Redesigning a minibinder against a bacterial DUF2591 domain-containing protein

The target is a DUF2591 domain-containing protein from Bacteria, and the binder is a 76-residue minibinder.

Target sequence: MNIEKSLKDIRIACKIADWFSIEQNVDYDFDISLGVLFAEGRMVFYNGNILEFTESITPDRIKYRYHYMTADCDLIFRYDNVPHHSEISTFPDHKHFPEKIIESNPVNIKEIIEEIIESLLAGST

Starting binder sequence: MEEAALRRIARLARQAGMSSERIGRLLESLADIISFWRALARRRRRRSGRRREVSVELSVSPSGRVRLSVRLRKRR

Structure prediction before any mutation:
């Protein structure tokens, strides 16, 4: 169930990103006996920005990391749901900026791609 | 060929005791992913000289780890 949804969301994200990227690499790693999916990928957009993503799907939970950066690898934003800070550990989902961390709702790769594309379209002048 | 790899995955999954229903869902998921990437690779842009290069690699270990690696790159 979680794996099927994650696979669907990744497909949608990659289909959308195809319009805006020059490169996509995706690795899917299934452990048949444990029922686990590890997915990781990389997209290079036409402006040189890079998205790296990881999803770890177990029967119990979903862990994710979406890291969006410039071609020089300077962070633009990162979303993840791993607990790093006790003051926000009650809501493990958060967004990182270069200077601060804020709480966020849970996100999926499709929503991340939509945010990236919106910024690409707004920045084209 | 992906067909041979999919048949080997099914055989190893049956040997590991996986139900026919779970095997079917796994194989369907793998086939859908491969089909999606191949369809994406066949897209053509109107721009002259651009082509898509795709590689799809599917492997299975004796222990039942299945890896599908995809690379899609656009070049001039």
């Amino acid at each position: 169930m979680n794996i099927e949804k994650s696979l669907k969301d990744i497909r949608i994200a990659c289909k959308i990103a195809d319009w805006f990227s020059i490169e996509q690499n995706v690795d899917y790693d299934f452990d048949i006996s444990l029922g686990v999916l590890f997915a990781e990928g990389r997209m290079v957009f036409y402006n040189g920005n890079i998205l790296e993503f990881t999803e770890s799907i177990t029967p119990d939970r979903i862990k994710y990391r979406y890291h969006y950066m410039t071609a020089d690898c300077d962070l633009i934003f990162r979303y993840d749901n791993v607990p790093h800070h006790s003051e926000i550990s009650t809501f493990p989902d958060h967004k990182h900026f270069p200077e601060k961390i804020i709480e966020s709702n849970p996100v999926n790769i499709k929503e991340i791609i939509e945010e990236i594309i919106e910024s690409l379209l707004a920045g084209s002048t | 060929m992906e067909e041979a790899a999919l048949r080997r995955i099914a055989r190893l999954a049956r040997q590991a005791g996986m139900s026919s229903e779970r095997i079917g869902r796994l194989l369907e998921s793998l086939a859908d992913i491969i089909s999606f990437w191949r369809a994406l690779a066949r897209r053509r842009r109107r721009r002259s000289g651009r082509r898509r290069e795709v590689s799809v690699e599917l492997s299975v270990s004796p222990s039942g780890r299945v890896r599908l690696s995809v690379r899609l790159r656009k070049r001039r």

Both the structures and the verdicts on binding below were computed, with each verdict read from a modelled complex and its interface; nothing was measured.

1. The first candidate changed Arg67 to Ala. For this variant, binding to the target probably deteriorated, and the starting design remained the working design. Arg67 sits on the binder's second strand, where it formed salt bridges with the target's Asp27 and Asp29. Ala67 kept only slight contact with the target's Tyr28 and Asp29. The likely reason is that Ala gave up both the positive charge and most of the side chain's bulk.

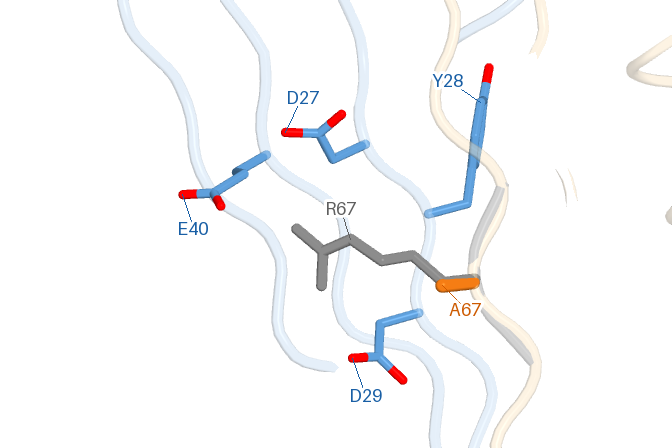
Close-up of Arg67 to Ala, with the old side chain in gray, the new one in orange and the target's Asp27, Tyr28, Asp29 and Glu40 in blue. Dashes in these pictures mark polar contacts in a single prediction; the text goes by what most predictions agree on, which may be fewer bonds.

2. The next candidate combined Asp32 to Tyr, on helix 2, with Lys74 to Ile, near the end of strand 2. What the pair produced, where the target is concerned, was predicted to be weaker binding, so it was set aside. Asp32 had only grazed the target's Arg11, and Tyr32 packed against it. Lys74 had used its side chain to hydrogen-bond to the backbone of the target's Asp18 and Ser21 and to form a salt bridge with Asp18. Ile74 kept the backbone pairing with Ile22 but lost those polar links. That loss may explain the result, though the two changes were not separated.

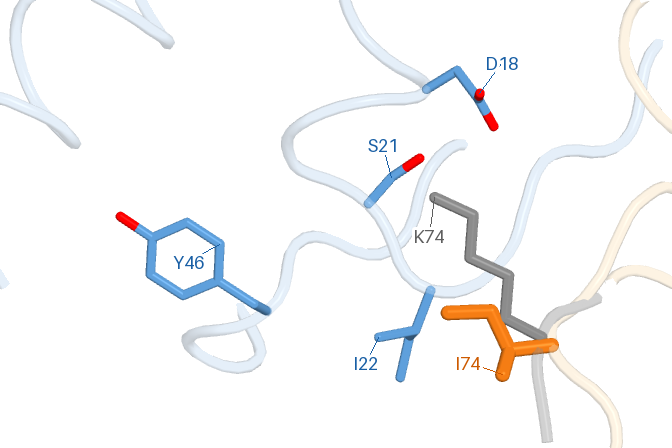
Close-up of Lys74 to Ile, with the target's Asp18, Ser21, Ile22 and Tyr46.

3. Leu68 to Ala and Ser69 to Gln, neighbors on strand 2, came together. Next to the working design, this variant was predicted to bind the target far worse, and it was dropped. Ala68 still paired through its backbone with the target's Tyr28 and packed on it, while Gln69 lost the hydrogen bond that Ser69 had made to Asp27. Farther off, the binder's Met18 and Leu26 lost their packing on the target's Ile32. The smaller nonpolar surface of Ala may have contributed, but the pair cannot be split.

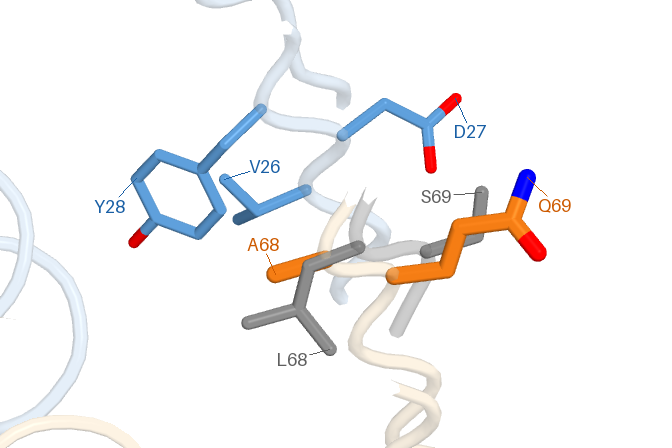
Close-up of Leu68 to Ala and Ser69 to Gln, with the target's Val26, Asp27 and Tyr28.

4. Two more strand 2 changes followed, Arg65 to Asn and Arg73 to Ile. For this variant, binding to the target probably persisted about unchanged, and the working design stayed as it was. Arg65 had formed a salt bridge with the target's Asp29 and packed on Asp31; Asn65 touched that area only lightly. Ile73 packed on Glu23, which Arg73 had merely approached, and the binder's Arg71 gained a salt bridge with the same Glu23. These gains may have offset the lost charge pairing.

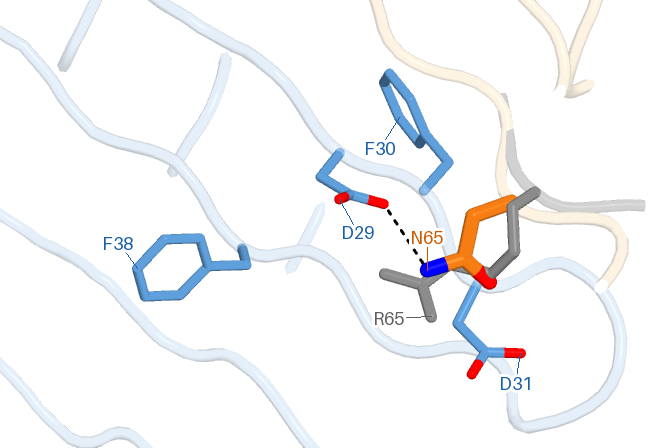
Close-up of Arg65 to Asn, with the target's Asp29, Phe30, Asp31 and Phe38.

5. Leu68 to Val was tried alone. What it produced, where the target is concerned, was predicted to be tighter binding, and Val68 was carried forward into the working design. Before and after, residue 68 paired through its backbone with the target's Tyr28 and packed on it. Elsewhere the binder's Arg67 gained packing on Asp27, while Val66 lost its packing on Phe30. These contacts do not explain the improvement.

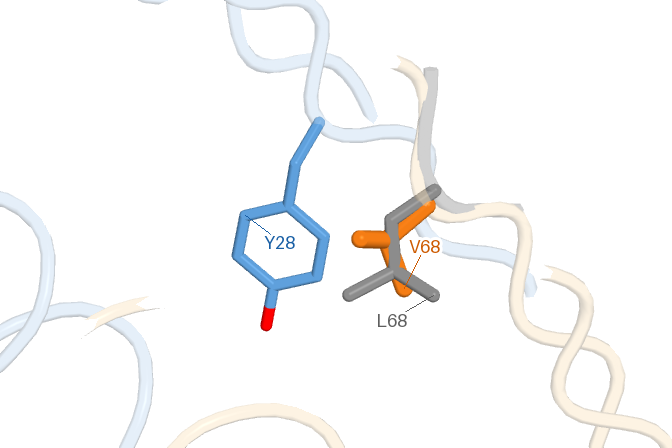
Close-up of Leu68 to Val, with the target's Tyr28.

6. Met18 to Lys altered the loop ahead of helix 2. Next to the working design, this variant was predicted to bind the target worse, and Met18 was kept. Met18 had packed on the target's Ile32, whereas Lys18 found no lasting partner. The binder's Ile23 and Leu27 moved onto Ile32, but Ala13 and Leu26 left it. A charged side chain is probably a poor substitute for a nonpolar one beside isoleucine.

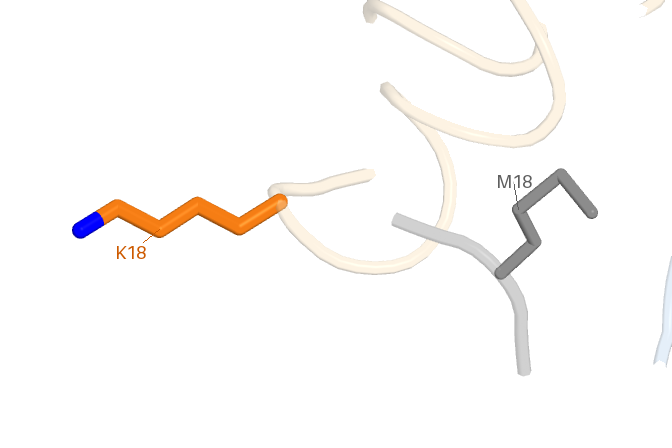
Close-up of Met18 to Lys, the old binder laid onto the new pose, with no target residue close enough to be drawn.

7. Ile9 to Asn, on helix 1, was paired with Leu30 to Tyr, on helix 2. For this variant, binding to the target probably deteriorated by a large margin, and neither change was kept. Ile9 had lightly touched the target's Ile32, and Asn9 lost even that. Tyr30 packed on both Phe30 and Ile32 of the target, where Leu30 had packed on Phe30 alone. Yet the binder's Arg25 lost its salt bridge with Glu4, and Leu26 its packing on Phe30. Those losses may outweigh the gain from Tyr30; the share of each change is unknown.

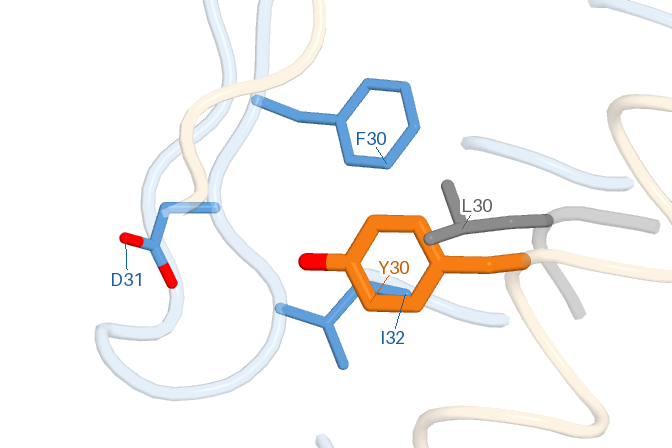
Close-up of Leu30 to Tyr, the old binder laid onto the new pose, with the target's Phe30, Asp31 and Ile32.

8. Arg52 to Tyr changed a residue on the binder's first strand. What it produced, where the target is concerned, was predicted to be nearly unaltered binding, and Arg52 stayed. Arg52 had formed a salt bridge with the target's Asp18; Tyr52 only brushed Ile22. Lys74 also lost its side-chain links to Asp18, but the binder's Arg44 took up a salt bridge there. That replacement positive charge may be why little changed.

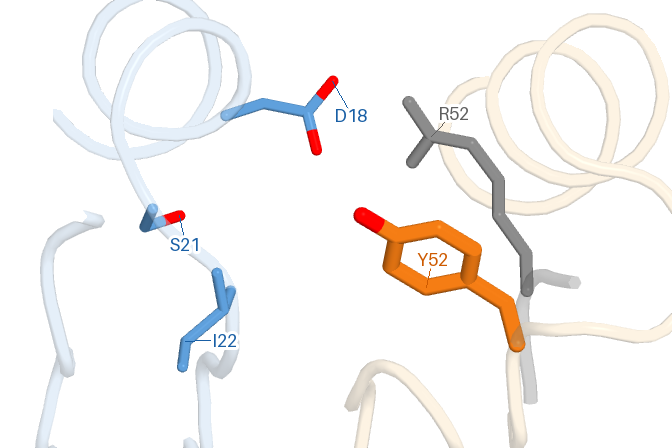
Close-up of Arg52 to Tyr, with the target's Asp18, Ser21 and Ile22.

9. Arg25 to Leu and Leu40 to Phe were made together on helix 2. Next to the working design, this variant was predicted to bind the target worse, and it went no further. Arg25 had formed a salt bridge with the target's Glu4, and Leu25 made no steady contact. Phe40 packed on Lys15 and Asp18, just as Leu40 had. Nearby, the binder's Phe36 lost Cys14 and Trp37 lost Gln24. The missing charge pair with Glu4 is a plausible cause, but not an isolated one.

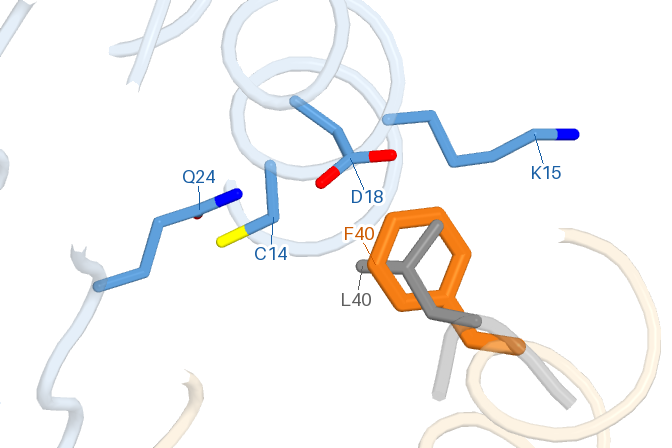
Close-up of Leu40 to Phe, with the target's Cys14, Lys15, Asp18 and Gln24.

10. Arg71 to His changed another strand 2 position. For this variant, binding to the target probably persisted about unchanged, and Arg71 was retained. Arg71 had packed on the target's Asn25 and formed a salt bridge with Asp27. His71 instead hydrogen-bonded to Glu23 and Asn25 and packed on both. One set of polar contacts seems to have stood in for another.

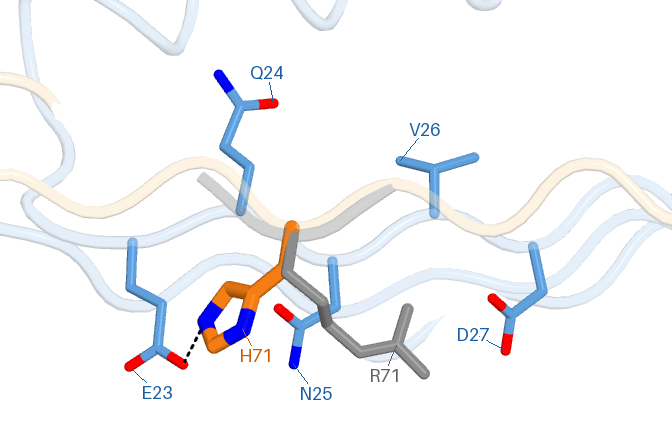
Close-up of Arg71 to His, with the target's Glu23, Gln24, Asn25, Val26 and Asp27.

11. Val70 to His was also made on strand 2. What it produced, where the target is concerned, was predicted to be much weaker binding, and Val70 was kept. His70 preserved the backbone pairing with the target's Val26 and packed on both Val26 and Tyr28, so its own contacts do not explain the drop. Away from the change, the binder's Arg25 lost its salt bridge with Glu4, and Ala13 and Leu26 lost their packing on Ile32.

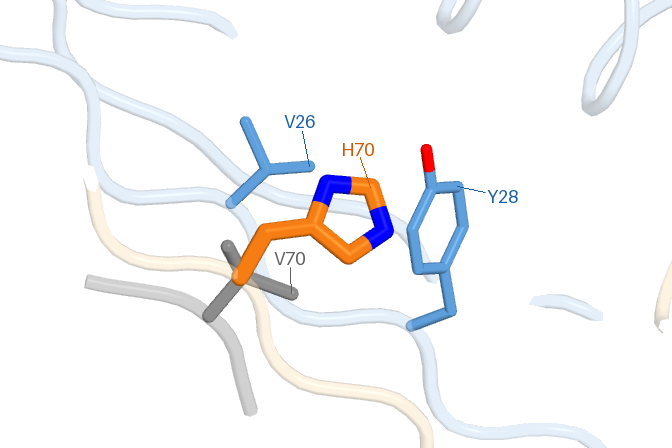
Close-up of Val70 to His, with the target's Val26 and Tyr28.

12. Val68 to Leu, which restored the starting residue, was combined with Leu72 to Met. Next to the working design, this variant was predicted to bind the target better, and both changes were carried forward. Leu68 kept the backbone pairing and packing at the target's Tyr28. Met72 kept the backbone pairing with Gln24 and added packing on Glu23 and Gln24. The longer reach of Met may have helped, though this comparison alone cannot divide the credit.

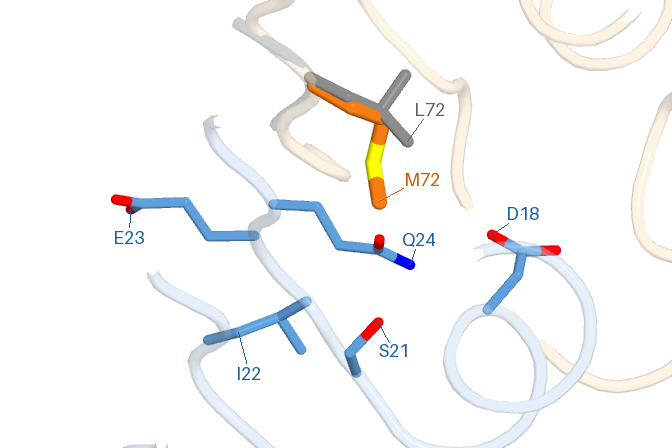
Close-up of Leu72 to Met, with the target's Asp18, Ser21, Ile22, Glu23 and Gln24.

13. Arg52 to Tyr was tried again, now on the updated working design. For this variant, binding to the target probably deteriorated by a large margin, and Arg52 stayed. Tyr52 again gave up the salt bridge with the target's Asp18, keeping only faint contact with Ser21 and Ile22. This time no new salt bridge to Asp18 appeared, and the binder's Met72 lost its packing on Glu23. An unreplaced charge pair may account for the contrast with the earlier attempt.

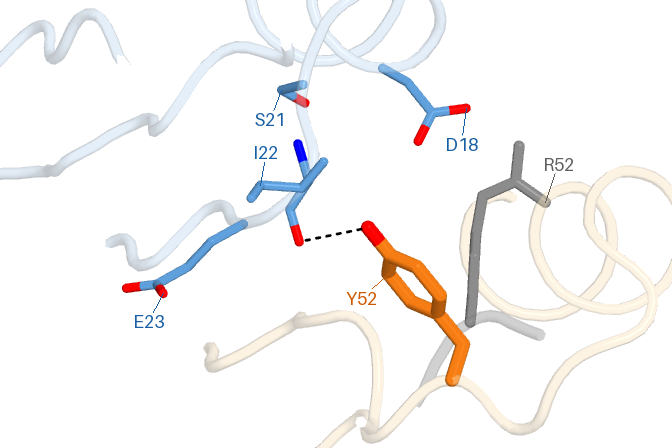
Close-up of Arg52 to Tyr, with the target's Asp18, Ser21, Ile22 and Glu23.

14. Arg25 to Ala and Trp37 to Phe were combined on helix 2. What they produced, where the target is concerned, was predicted to be weaker binding, so the working design was unchanged. Ala25 still packed on the target's Glu4, as Arg25 had. Trp37 had packed on Cys14 and Gln24, and Phe37 reached only Cys14. The smaller aromatic ring may be to blame, but this pair does not settle it.

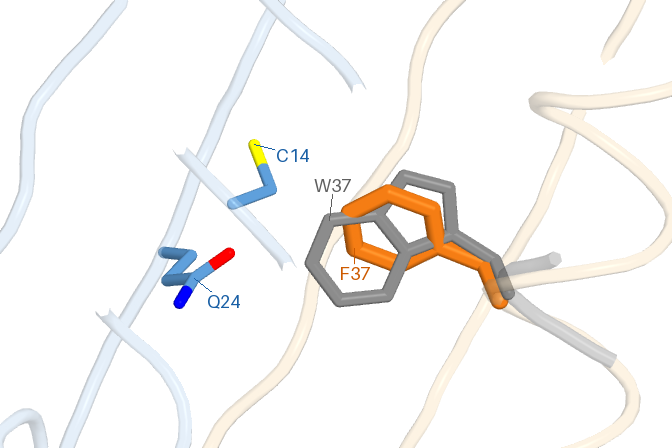
Close-up of Trp37 to Phe, with the target's Cys14 and Gln24.

15. Trp37 to Phe was then made alone. Next to the working design, this variant was predicted to bind the target worse, and Trp37 was kept. Phe37 again held the target's Cys14 and lost Gln24, and the binder's Gly64 lost its backbone pairing with Ile32. With Arg25 intact, the swap at 37 was enough for a predicted decline, probably because Phe covers less surface than Trp.

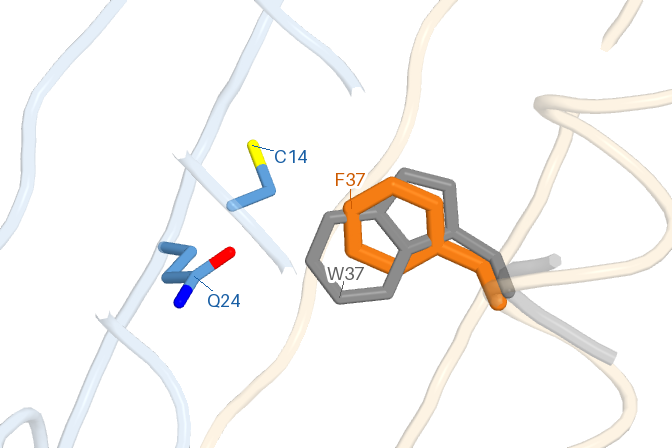
Close-up of Trp37 to Phe made alone, with the target's Cys14 and Gln24.

16. Arg67 to Leu returned to the position first changed to Ala. For this variant, binding to the target probably persisted about unchanged, and Arg67 remained. Arg67 had formed a salt bridge with the target's Asp29; Leu67 packed on that residue instead. Since Leu also lacks the charge, side-chain bulk may matter here at least as much.

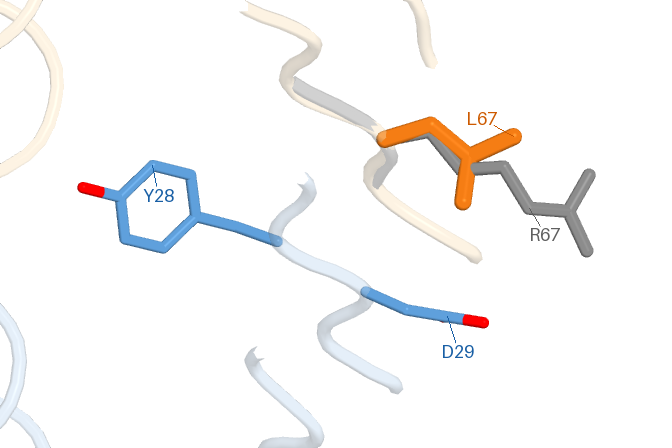
Close-up of Arg67 to Leu, with the target's Tyr28 and Asp29.

17. Phe36 to Tyr, on helix 2, was joined with Val70 to His, on strand 2. What they produced, where the target is concerned, was predicted to be nearly unaltered binding, and neither was adopted. Phe36 had packed on the target's Arg11, Cys14 and Lys15; Tyr36 kept only Lys15. His70 kept its backbone pairing with Val26, packed on Val26 and Tyr28, and hydrogen-bonded to Tyr28. That extra bond may have balanced the losses at 36, but the contributions remain unseparated.

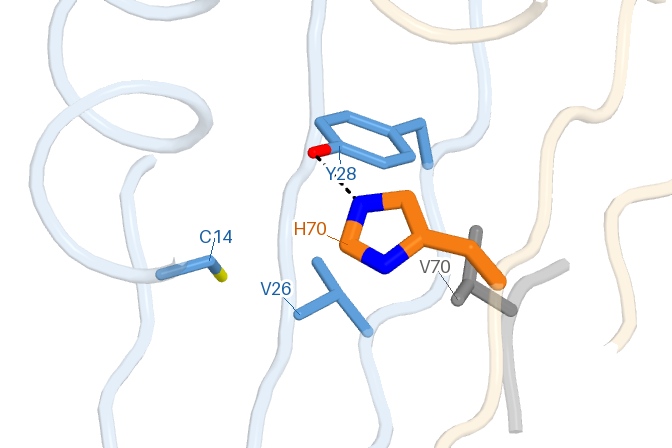
Close-up of Val70 to His, with the target's Cys14, Val26 and Tyr28.

The best design overall was the one reached with Met72. Because residue 68 went from Leu to Val and back, it differs from the start only by Leu72 to Met, yet its predicted binding is far better.

Final binder sequence: MEEAALRRIARLARQAGMSSERIGRLLESLADIISFWRALARRRRRRSGRRREVSVELSVSPSGRVRLSVRMRKRR

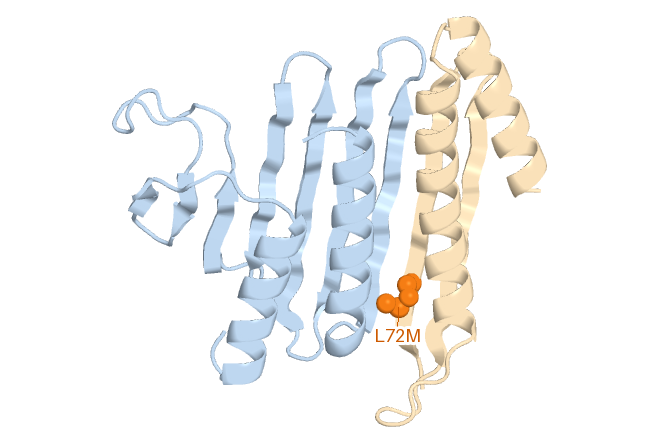
The whole final complex, with the target in pale blue, the binder in pale orange and the side chain that differs from the start as orange spheres.

The predictions favor a binder that lays a strand along the target's edge and a helix across its helical face. On the strand, residues 64, 66, 68, 70, 72 and 74 pair backbone to backbone with the target's stretch from Ile32 back to Ile22. Position 68 suits Leu or Val; Ala there fared badly, but only alongside Gln69. Met is favored at 72. Val is the safer choice at 70, since His alone was much worse, although it was tolerated beside Tyr36.

Around the strand, the target is rich in acidic residues. Arg52 and Lys74 answer Asp18, and losing Arg52 was costly unless another Arg stepped in. Position 67 wants a long side chain, Arg or Leu rather than Ala. Positions 65 and 71 looked more forgiving, though 65 was tested only in a pair.

On the helix, Trp37 should stay, as Phe was worse both times. Phe36 packs well over Arg11, Cys14 and Lys15, with Tyr tolerated in one pair. Arg25 faces Glu4, but its value was never isolated. In the loop before the helix, position 18 favors nonpolar Met over charged Lys. Above all, the predictions advise against trimming side chains that cover the target or removing positive charge near Asp18 without a replacement.